Edits to an 83-residue minibinder against a C_GCAxxG_C_C family protein from Candidatus Bathyarchaeota archaeon

Target, a C_GCAxxG_C_C family protein (possibly one domain of it): MLLMLTDKTKGMLVNKALHYFNVEGWNCAESVYMAIFLDYYGMNVTPKTVSAYGGGIARTGSICGAVNVGVMAISQRFGRESVRQHPSHTQRPVLAFLKQIVSEFGAINCSQITKCQLSKLEGIREFRNGNVKENVCTPLLRKVVETFLYVVEE
Binder, starting design: QQILTPEQFAEAKAVAREARAEMEEEAARGERGPESAEDDDILALLERLVEEYDEDPQGVSQEDQQDILDGMEYLKKTVLGLQ

Everything below, structures and outcomes alike, is computed; nobody has measured binding here, and whether any of these designs really binds is unknown.

The starting binder is modelled against a patch of the target that mixes greasy and positively charged residues. Leu121 and Ile124 of the target, both in helical segments, form the greasy part. Around them are Arg128, also helical, and Arg59 and Lys120, which sit in loops. The binder answers with helix 2, helix 3 and the loop before helix 2. On helix 2, Ile42 and Leu45 cover Leu121 and Ile124, with Leu45 also reaching Lys120. Asp41 lies against Ile124 and forms a salt bridge with Arg59, while Glu38 rests on Arg128. On helix 3, Glu63 and Asp64 form salt bridges with Lys120, and the side chain of Asp67 hydrogen-bonds to the backbone of Leu121. In the loop, the backbone of Glu35 hydrogen-bonds to Arg128. Each mutant below is made from the incumbent, the best design so far, and is compared with it.

The first mutant combines isoleucine 42 to aspartate with glutamate 63 to leucine. It is predicted to be a much looser binder than the incumbent, which stays. In the incumbent, Ile42 sits on the target's Leu121 and Ile124, and Glu63 pairs with Lys120. The mutant has no reliably modelled placement, so its new contacts can't be read. A likely reason is mismatch: the edits put a charge against greasy residues and a greasy side chain against a lysine.

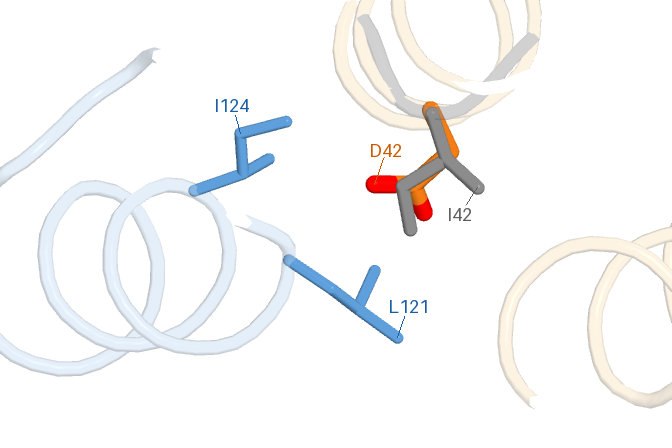
Close-up of isoleucine 42 to aspartate, laid onto the earlier design's pose, with the old side chain in gray, the new one in orange and the target's Leu121 and Ile124 in blue. Here and below, any dashes link polar atoms that lie close in one sampled model; only those that persist from model to model count as bonds in the text.

Next come proline 34 to phenylalanine, in the loop, and aspartate 41 to glutamine, on helix 2. Of the two designs, the better predicted binder is the incumbent, so neither edit is kept. Pro34 has only a marginal contact with the target's Val23. Asp41 does more, with its salt bridge to Arg59 and its contact with Ile124. Glutamine is close in size to aspartate but neutral, so the loss of that charge pairing probably contributes. The mutant's own pose is too uncertain to show what the new phenylalanine does.

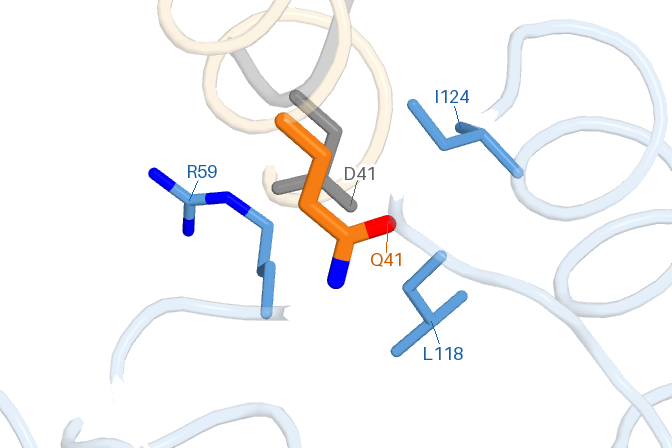
Close-up of aspartate 41 to glutamine, with the target's Arg59, Leu118 and Ile124.

This mutant carries glutamate 35 to glutamine and aspartate 67 to threonine. In terms of predicted binding it is a large step backward, and the incumbent stands. Glu35 touches Arg128 through its backbone, which the edit leaves in place. Asp67 uses its side chain, both to hydrogen-bond to the backbone of the target's Leu121 and to lie against that residue. Threonine is smaller and uncharged, and may not fill the same role. Again the mutant isn't placed with confidence, so this remains an inference.

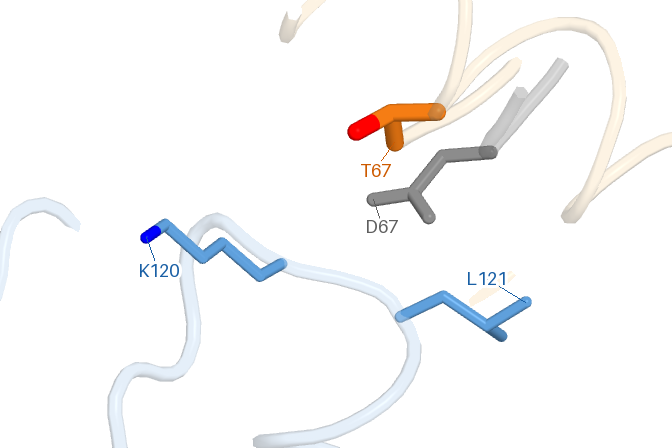
Close-up of aspartate 67 to threonine, with the target's Lys120 and Leu121.

Two helix 2 positions change together here: glutamate 38 to lysine and leucine 45 to asparagine. The predicted bond with the target is much weaker than in the incumbent, which is retained. Glu38 rests on the target's Arg128, and Leu45 lies across Lys120, Leu121 and Ile124. Lysine brings a positive charge towards an arginine, and asparagine puts a polar group where a greasy one was; either could hurt. No dependable contacts are modelled for the mutant, and the pair can't be separated.

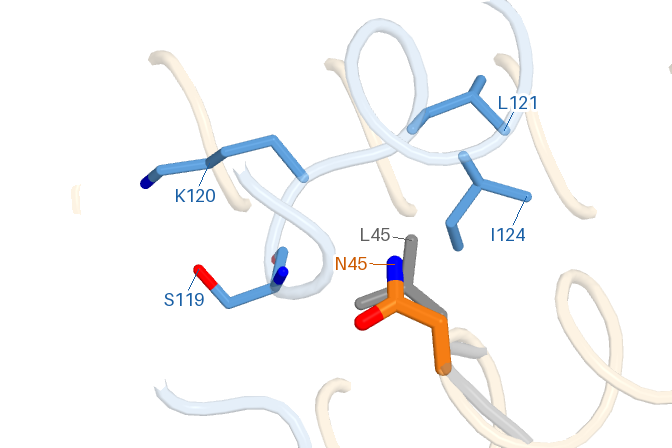
Close-up of leucine 45 to asparagine, laid onto the earlier design's pose, with the target's Ser119, Lys120, Leu121 and Ile124.

The loop and helix 3 are edited again, with glutamate 35 to aspartate and aspartate 67 to glutamine. Placed in the incumbent, the pair is predicted to shift binding unfavorably, and it is dropped. Aspartate 35 keeps the negative charge of the glutamate it replaces. Glutamine 67 can still hydrogen-bond but is longer and neutral, which may spoil the fit beside the target's Leu121. The model gives no trustworthy pose to check this against.

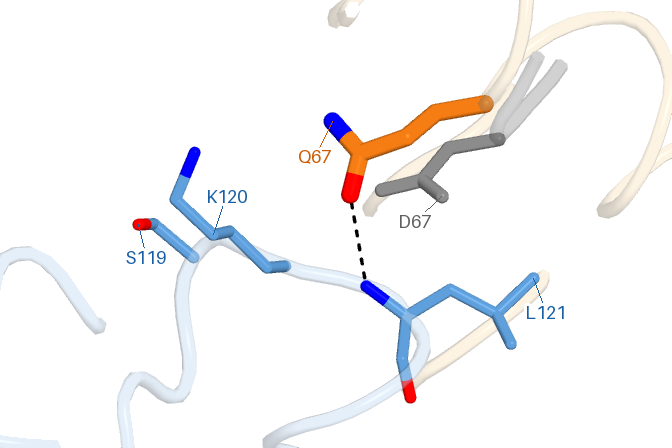
Close-up of aspartate 67 to glutamine, with the target's Ser119, Lys120 and Leu121.

The next pair is glutamate 38 to tyrosine, on helix 2, and aspartate 70 to glutamate, on helix 3. The interaction with the target is predicted to be greatly strengthened, and both edits are carried forward into a new incumbent. Where Glu38 reaches only Arg128, Tyr38 lies against Ile124, Arg125 and Arg128. Asp70 grazes Leu121, while Glu70 settles against it and forms a salt bridge with Arg125. Ala44 also comes to rest on Arg59. A broad aromatic ring suits a surface that mixes a greasy residue with arginines, which probably helps, though the pair alone doesn't show how the gain divides.

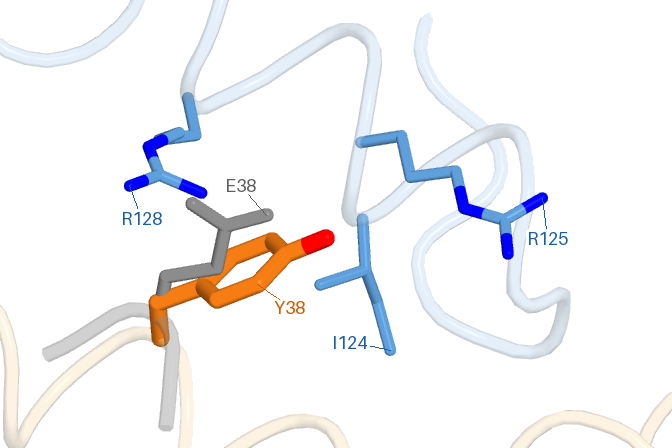
Close-up of glutamate 38 to tyrosine, with the target's Ile124, Arg125 and Arg128.

Glutamate 35 to tryptophan and glutamate 63 to glutamine are tried on the new incumbent. The mutant is predicted to bind more loosely, and neither edit is kept. Residue 35 now has no lasting contact with the target, and tryptophan doesn't create one. At position 63, glutamine loses both the salt bridge and the contact with the target's Lys120. Ala44 also leaves Arg59. The missing negative charge opposite the lysine is the plainest candidate for the drop.

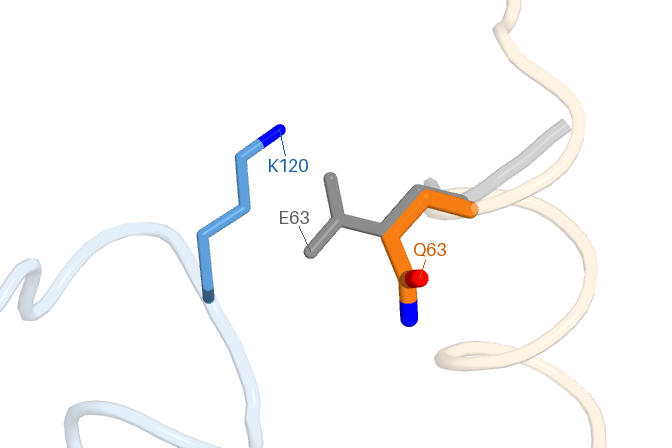
Close-up of glutamate 63 to glutamine, with the target's Lys120.

Another pair joins glutamate 35 to aspartate with leucine 45 to tyrosine. The better predicted binder is the incumbent, by a wide margin, so it stays. On paper the new side chains do well: Asp35 forms a salt bridge with the target's Arg128, and Tyr45 keeps all of Leu45's contacts and adds Ser119. The neighbors fare worse. Ile42 moves from Leu121 to Ile124, Ala44 leaves Arg59, and Asp67 loses its hydrogen bond to the backbone of Leu121. Tyrosine's extra bulk may be what disturbs them.

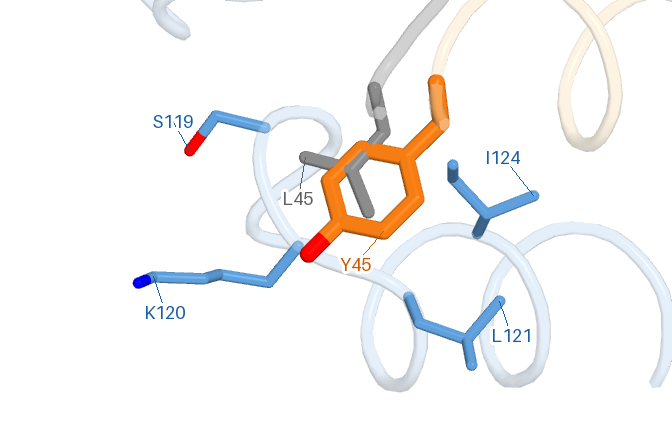
Close-up of leucine 45 to tyrosine, with the target's Ser119, Lys120, Leu121 and Ile124.

This mutant pairs tyrosine 38 to phenylalanine with aspartate 67 to asparagine. It is predicted to be a step backward from the incumbent, and it is set aside. Phe38 rests on the same target residues as Tyr38: Ile124, Arg125 and Arg128. Asn67 still lies against Leu121 but no longer hydrogen-bonds to its backbone. Ile42 also shifts from Leu121 to Ile124, and Leu45 leaves Lys120. The lost hydrogen bond is the clearest change at the edited positions, though losing tyrosine's hydroxyl may matter too.

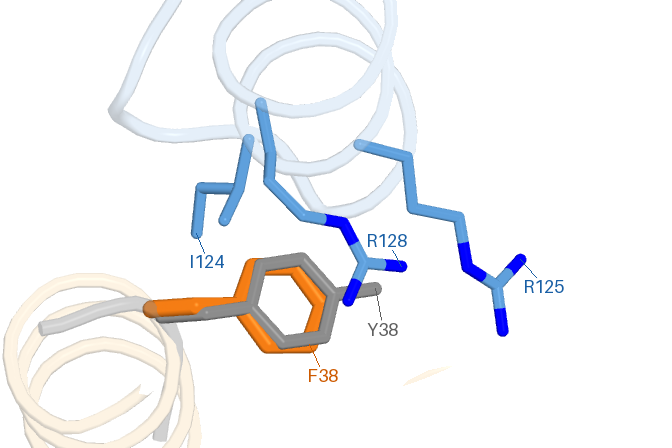
Close-up of tyrosine 38 to phenylalanine, with the target's Ile124, Arg125 and Arg128.

Proline 34 to alanine, in the loop, is combined with alanine 37 to aspartate, on helix 2. The bond with the target is predicted to be stronger than in the incumbent, and both edits are carried forward. Position 34 has no lasting contact with the target before or after. Ala37 has none either, but Asp37 forms a salt bridge with the target's Lys133. Leu45 gives up its contact with Lys120, evidently at no great cost. The new pairing of opposite charges is the likeliest source of the gain, although a contribution from position 34 can't be excluded.

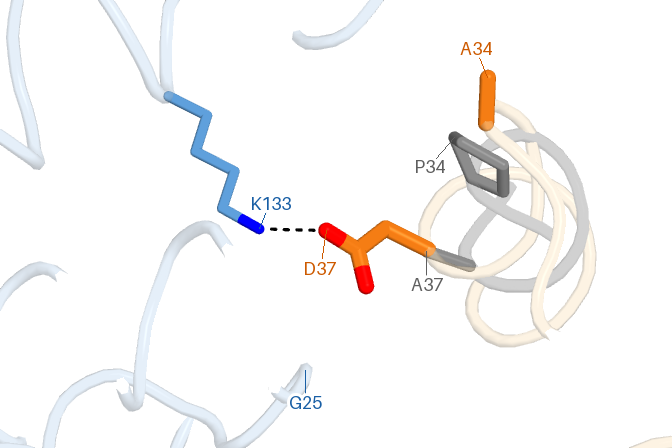
Close-up of alanine 37 to aspartate and proline 34 to alanine, with the target's Gly25 and Lys133.

Tyrosine 38 to alanine now comes with aspartate 64 to glutamate. Together they are predicted to shift binding strongly in the unfavorable direction, so the incumbent remains. Ala38 keeps only Arg128 of the target residues that Tyr38 covers, losing Ile124 and Arg125. Glu64 has the same charge as Asp64 but is longer, and its salt bridge with Lys120 is gone. Ile42 gains Ile124 and Leu45 regains Lys120, which doesn't make up the difference. The loss of the large aromatic side chain probably weighs heavily.

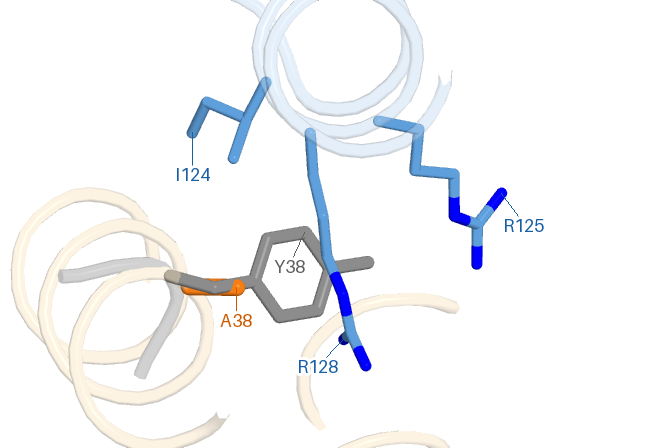
Close-up of tyrosine 38 to alanine, with the target's Ile124, Arg125 and Arg128.

Helix 2 takes two edits here, leucine 45 to asparagine and arginine 48 to isoleucine. The interaction with the target is predicted to be greatly weakened, and neither is kept. Asn45 stays against the target's Ile124 but loses Leu121. Arg48 hydrogen-bonds to the backbone of Ser119, and Ile48, whose side chain can't hydrogen-bond, has only a glancing contact with Arg59. Both losses fit the outcome, and nothing here separates them.

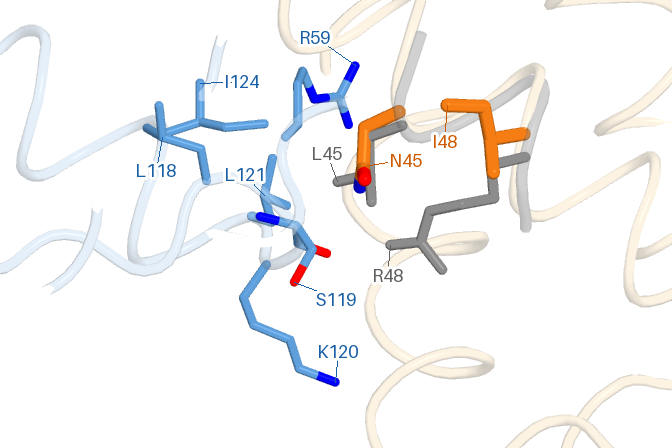
Close-up of leucine 45 to asparagine and arginine 48 to isoleucine, with the target's Arg59, Leu118, Ser119, Lys120, Leu121 and Ile124.

A further mutant has glutamate 18 to alanine, on helix 1, and isoleucine 42 to valine. It is predicted to bind about on par with the incumbent, which is kept. Position 18 has no lasting contact with the target in either design. Val42 still sits on Leu121, as Ile42 does. Leu45 gains Lys120 while Glu70 leaves Leu121. Valine is only slightly smaller than isoleucine and just as greasy, which fits the small effect.

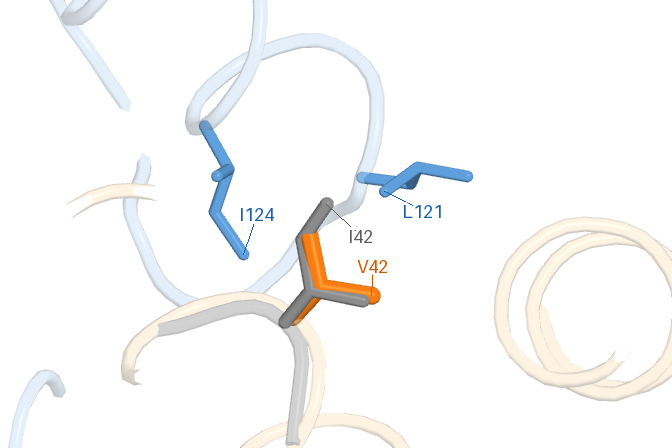
Close-up of isoleucine 42 to valine, with the target's Leu121 and Ile124.

Tyrosine 38 to alanine returns, this time with aspartate 40 to threonine. The incumbent is again the far better predicted binder. Ala38 holds on to the target's Arg128 but loses Ile124 and Arg125, just as before. Asp40 only brushes Arg59, and Thr40 doesn't reach it steadily. Glu35 also loses a salt bridge with Arg128. With a different partner edit and a similarly large drop, the case for a big side chain at position 38 grows stronger.

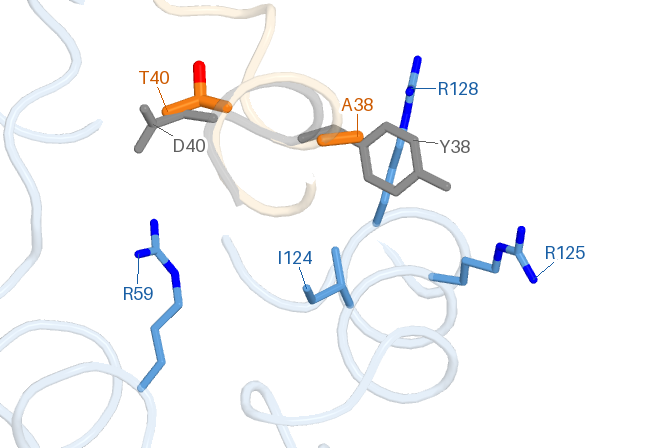
Close-up of tyrosine 38 to alanine and aspartate 40 to threonine, with the target's Arg59, Ile124, Arg125 and Arg128.

Arginine 20 to histidine, on helix 1, is tried with glutamate 70 to aspartate. In predicted binding this is neither a gain nor a loss, and the incumbent is kept. Position 20 has no lasting contact with the target. Asp70 still lies against Leu121, but the shorter side chain no longer forms the salt bridge with Arg125. That bridge therefore seems to add little in this setting, unless the histidine edit masks its loss.

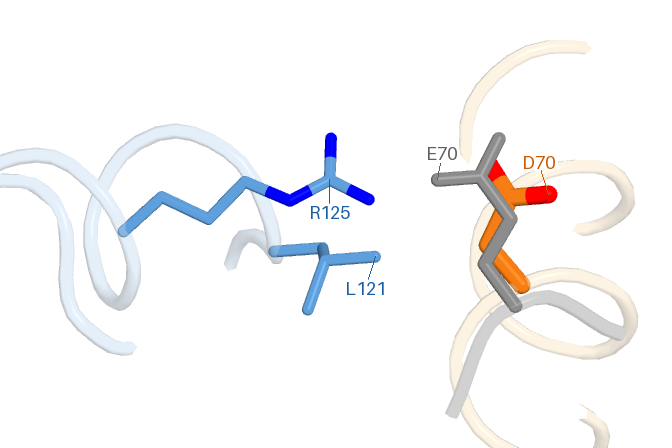
Close-up of glutamate 70 to aspartate, with the target's Leu121 and Arg125.

Adjacent helix 2 residues change in the mutant with aspartate 41 to glycine and isoleucine 42 to leucine. Its bond with the target is predicted to be much weaker than the incumbent's, and both edits are dropped. Gly41 has no side chain to pair with the target's Arg59, and its contact with Ile124 is reduced to a graze. Leu42 keeps Leu121 and adds Ile124. Glu63 loses its salt bridge with Lys120. Since Leu42 remains well seated, the lost charge at position 41 is the more probable cause.

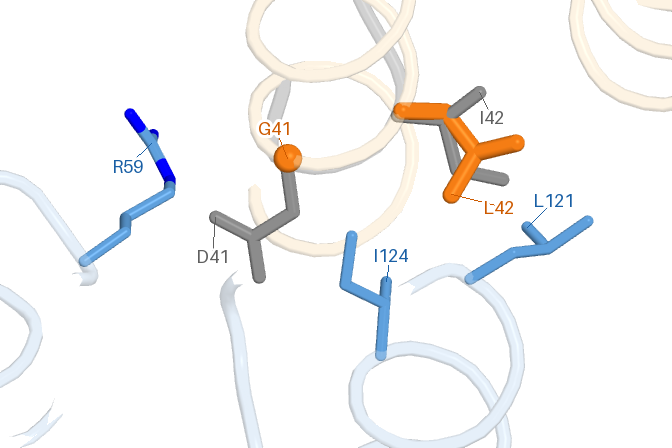
Close-up of isoleucine 42 to leucine and aspartate 41 to glycine, with the target's Arg59, Leu121 and Ile124.

The best design overall is therefore the incumbent carrying proline 34 to alanine, alanine 37 to aspartate, glutamate 38 to tyrosine and aspartate 70 to glutamate. It is predicted to bind far better than the starting design, and its interface is modelled with confidence.

Binder, final design: QQILTPEQFAEAKAVAREARAEMEEEAARGERGAESDYDDDILALLERLVEEYDEDPQGVSQEDQQDILEGMEYLKKTVLGLQ

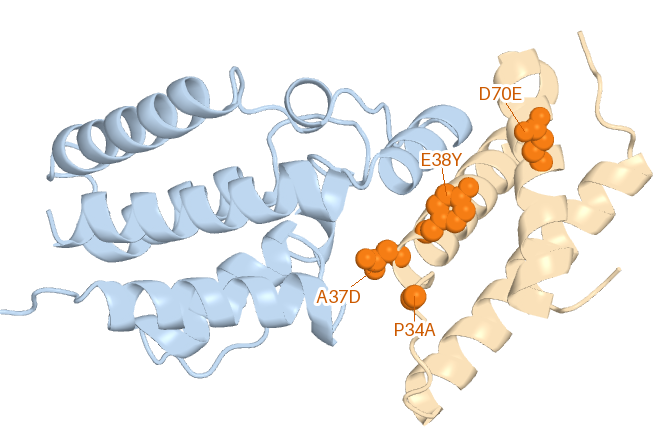
The whole final complex, with the target in pale blue, the binder in pale orange and the side chains that differ from the start as orange spheres.

What the predictions favor for this target is a greasy and aromatic strip on helix 2, flanked by acids. Position 38 wants a large aromatic residue over Ile124, Arg125 and Arg128. Tyrosine is the best seen, and alanine falls far behind with either partner edit. Phenylalanine keeps the contacts, but it was tried only alongside a change at 67. Position 42 wants a greasy side chain on Leu121: valine serves about as well as isoleucine, while aspartate appears only in a much weaker mutant. Leucine suits position 45, where asparagine and the bulkier tyrosine both come with large losses.

Acids suit the positions facing the target's basic residues: Asp37 for Lys133, Asp41 for Arg59, and Glu63 and Asp64 for Lys120. No replacement tried at 41, 63 or 64 comes without a predicted loss, though always with a second edit present. Asp67 is favored for its hydrogen bond to the backbone of Leu121, since threonine, glutamine and asparagine all appear in weaker mutants. Arg48 plays a similar part at Ser119, on the evidence of one paired mutant. At position 70, glutamate and aspartate look interchangeable.

Position 35 is less clear. Glu35 pairs with Arg128 in the final design, yet an aspartate that makes the same salt bridge sits in a much weaker mutant, beside Tyr45. The things to avoid are neutral or greasy replacements for the acids that hold Arg59 and Lys120, polar or charged residues in the greasy strip, and a small side chain at position 38.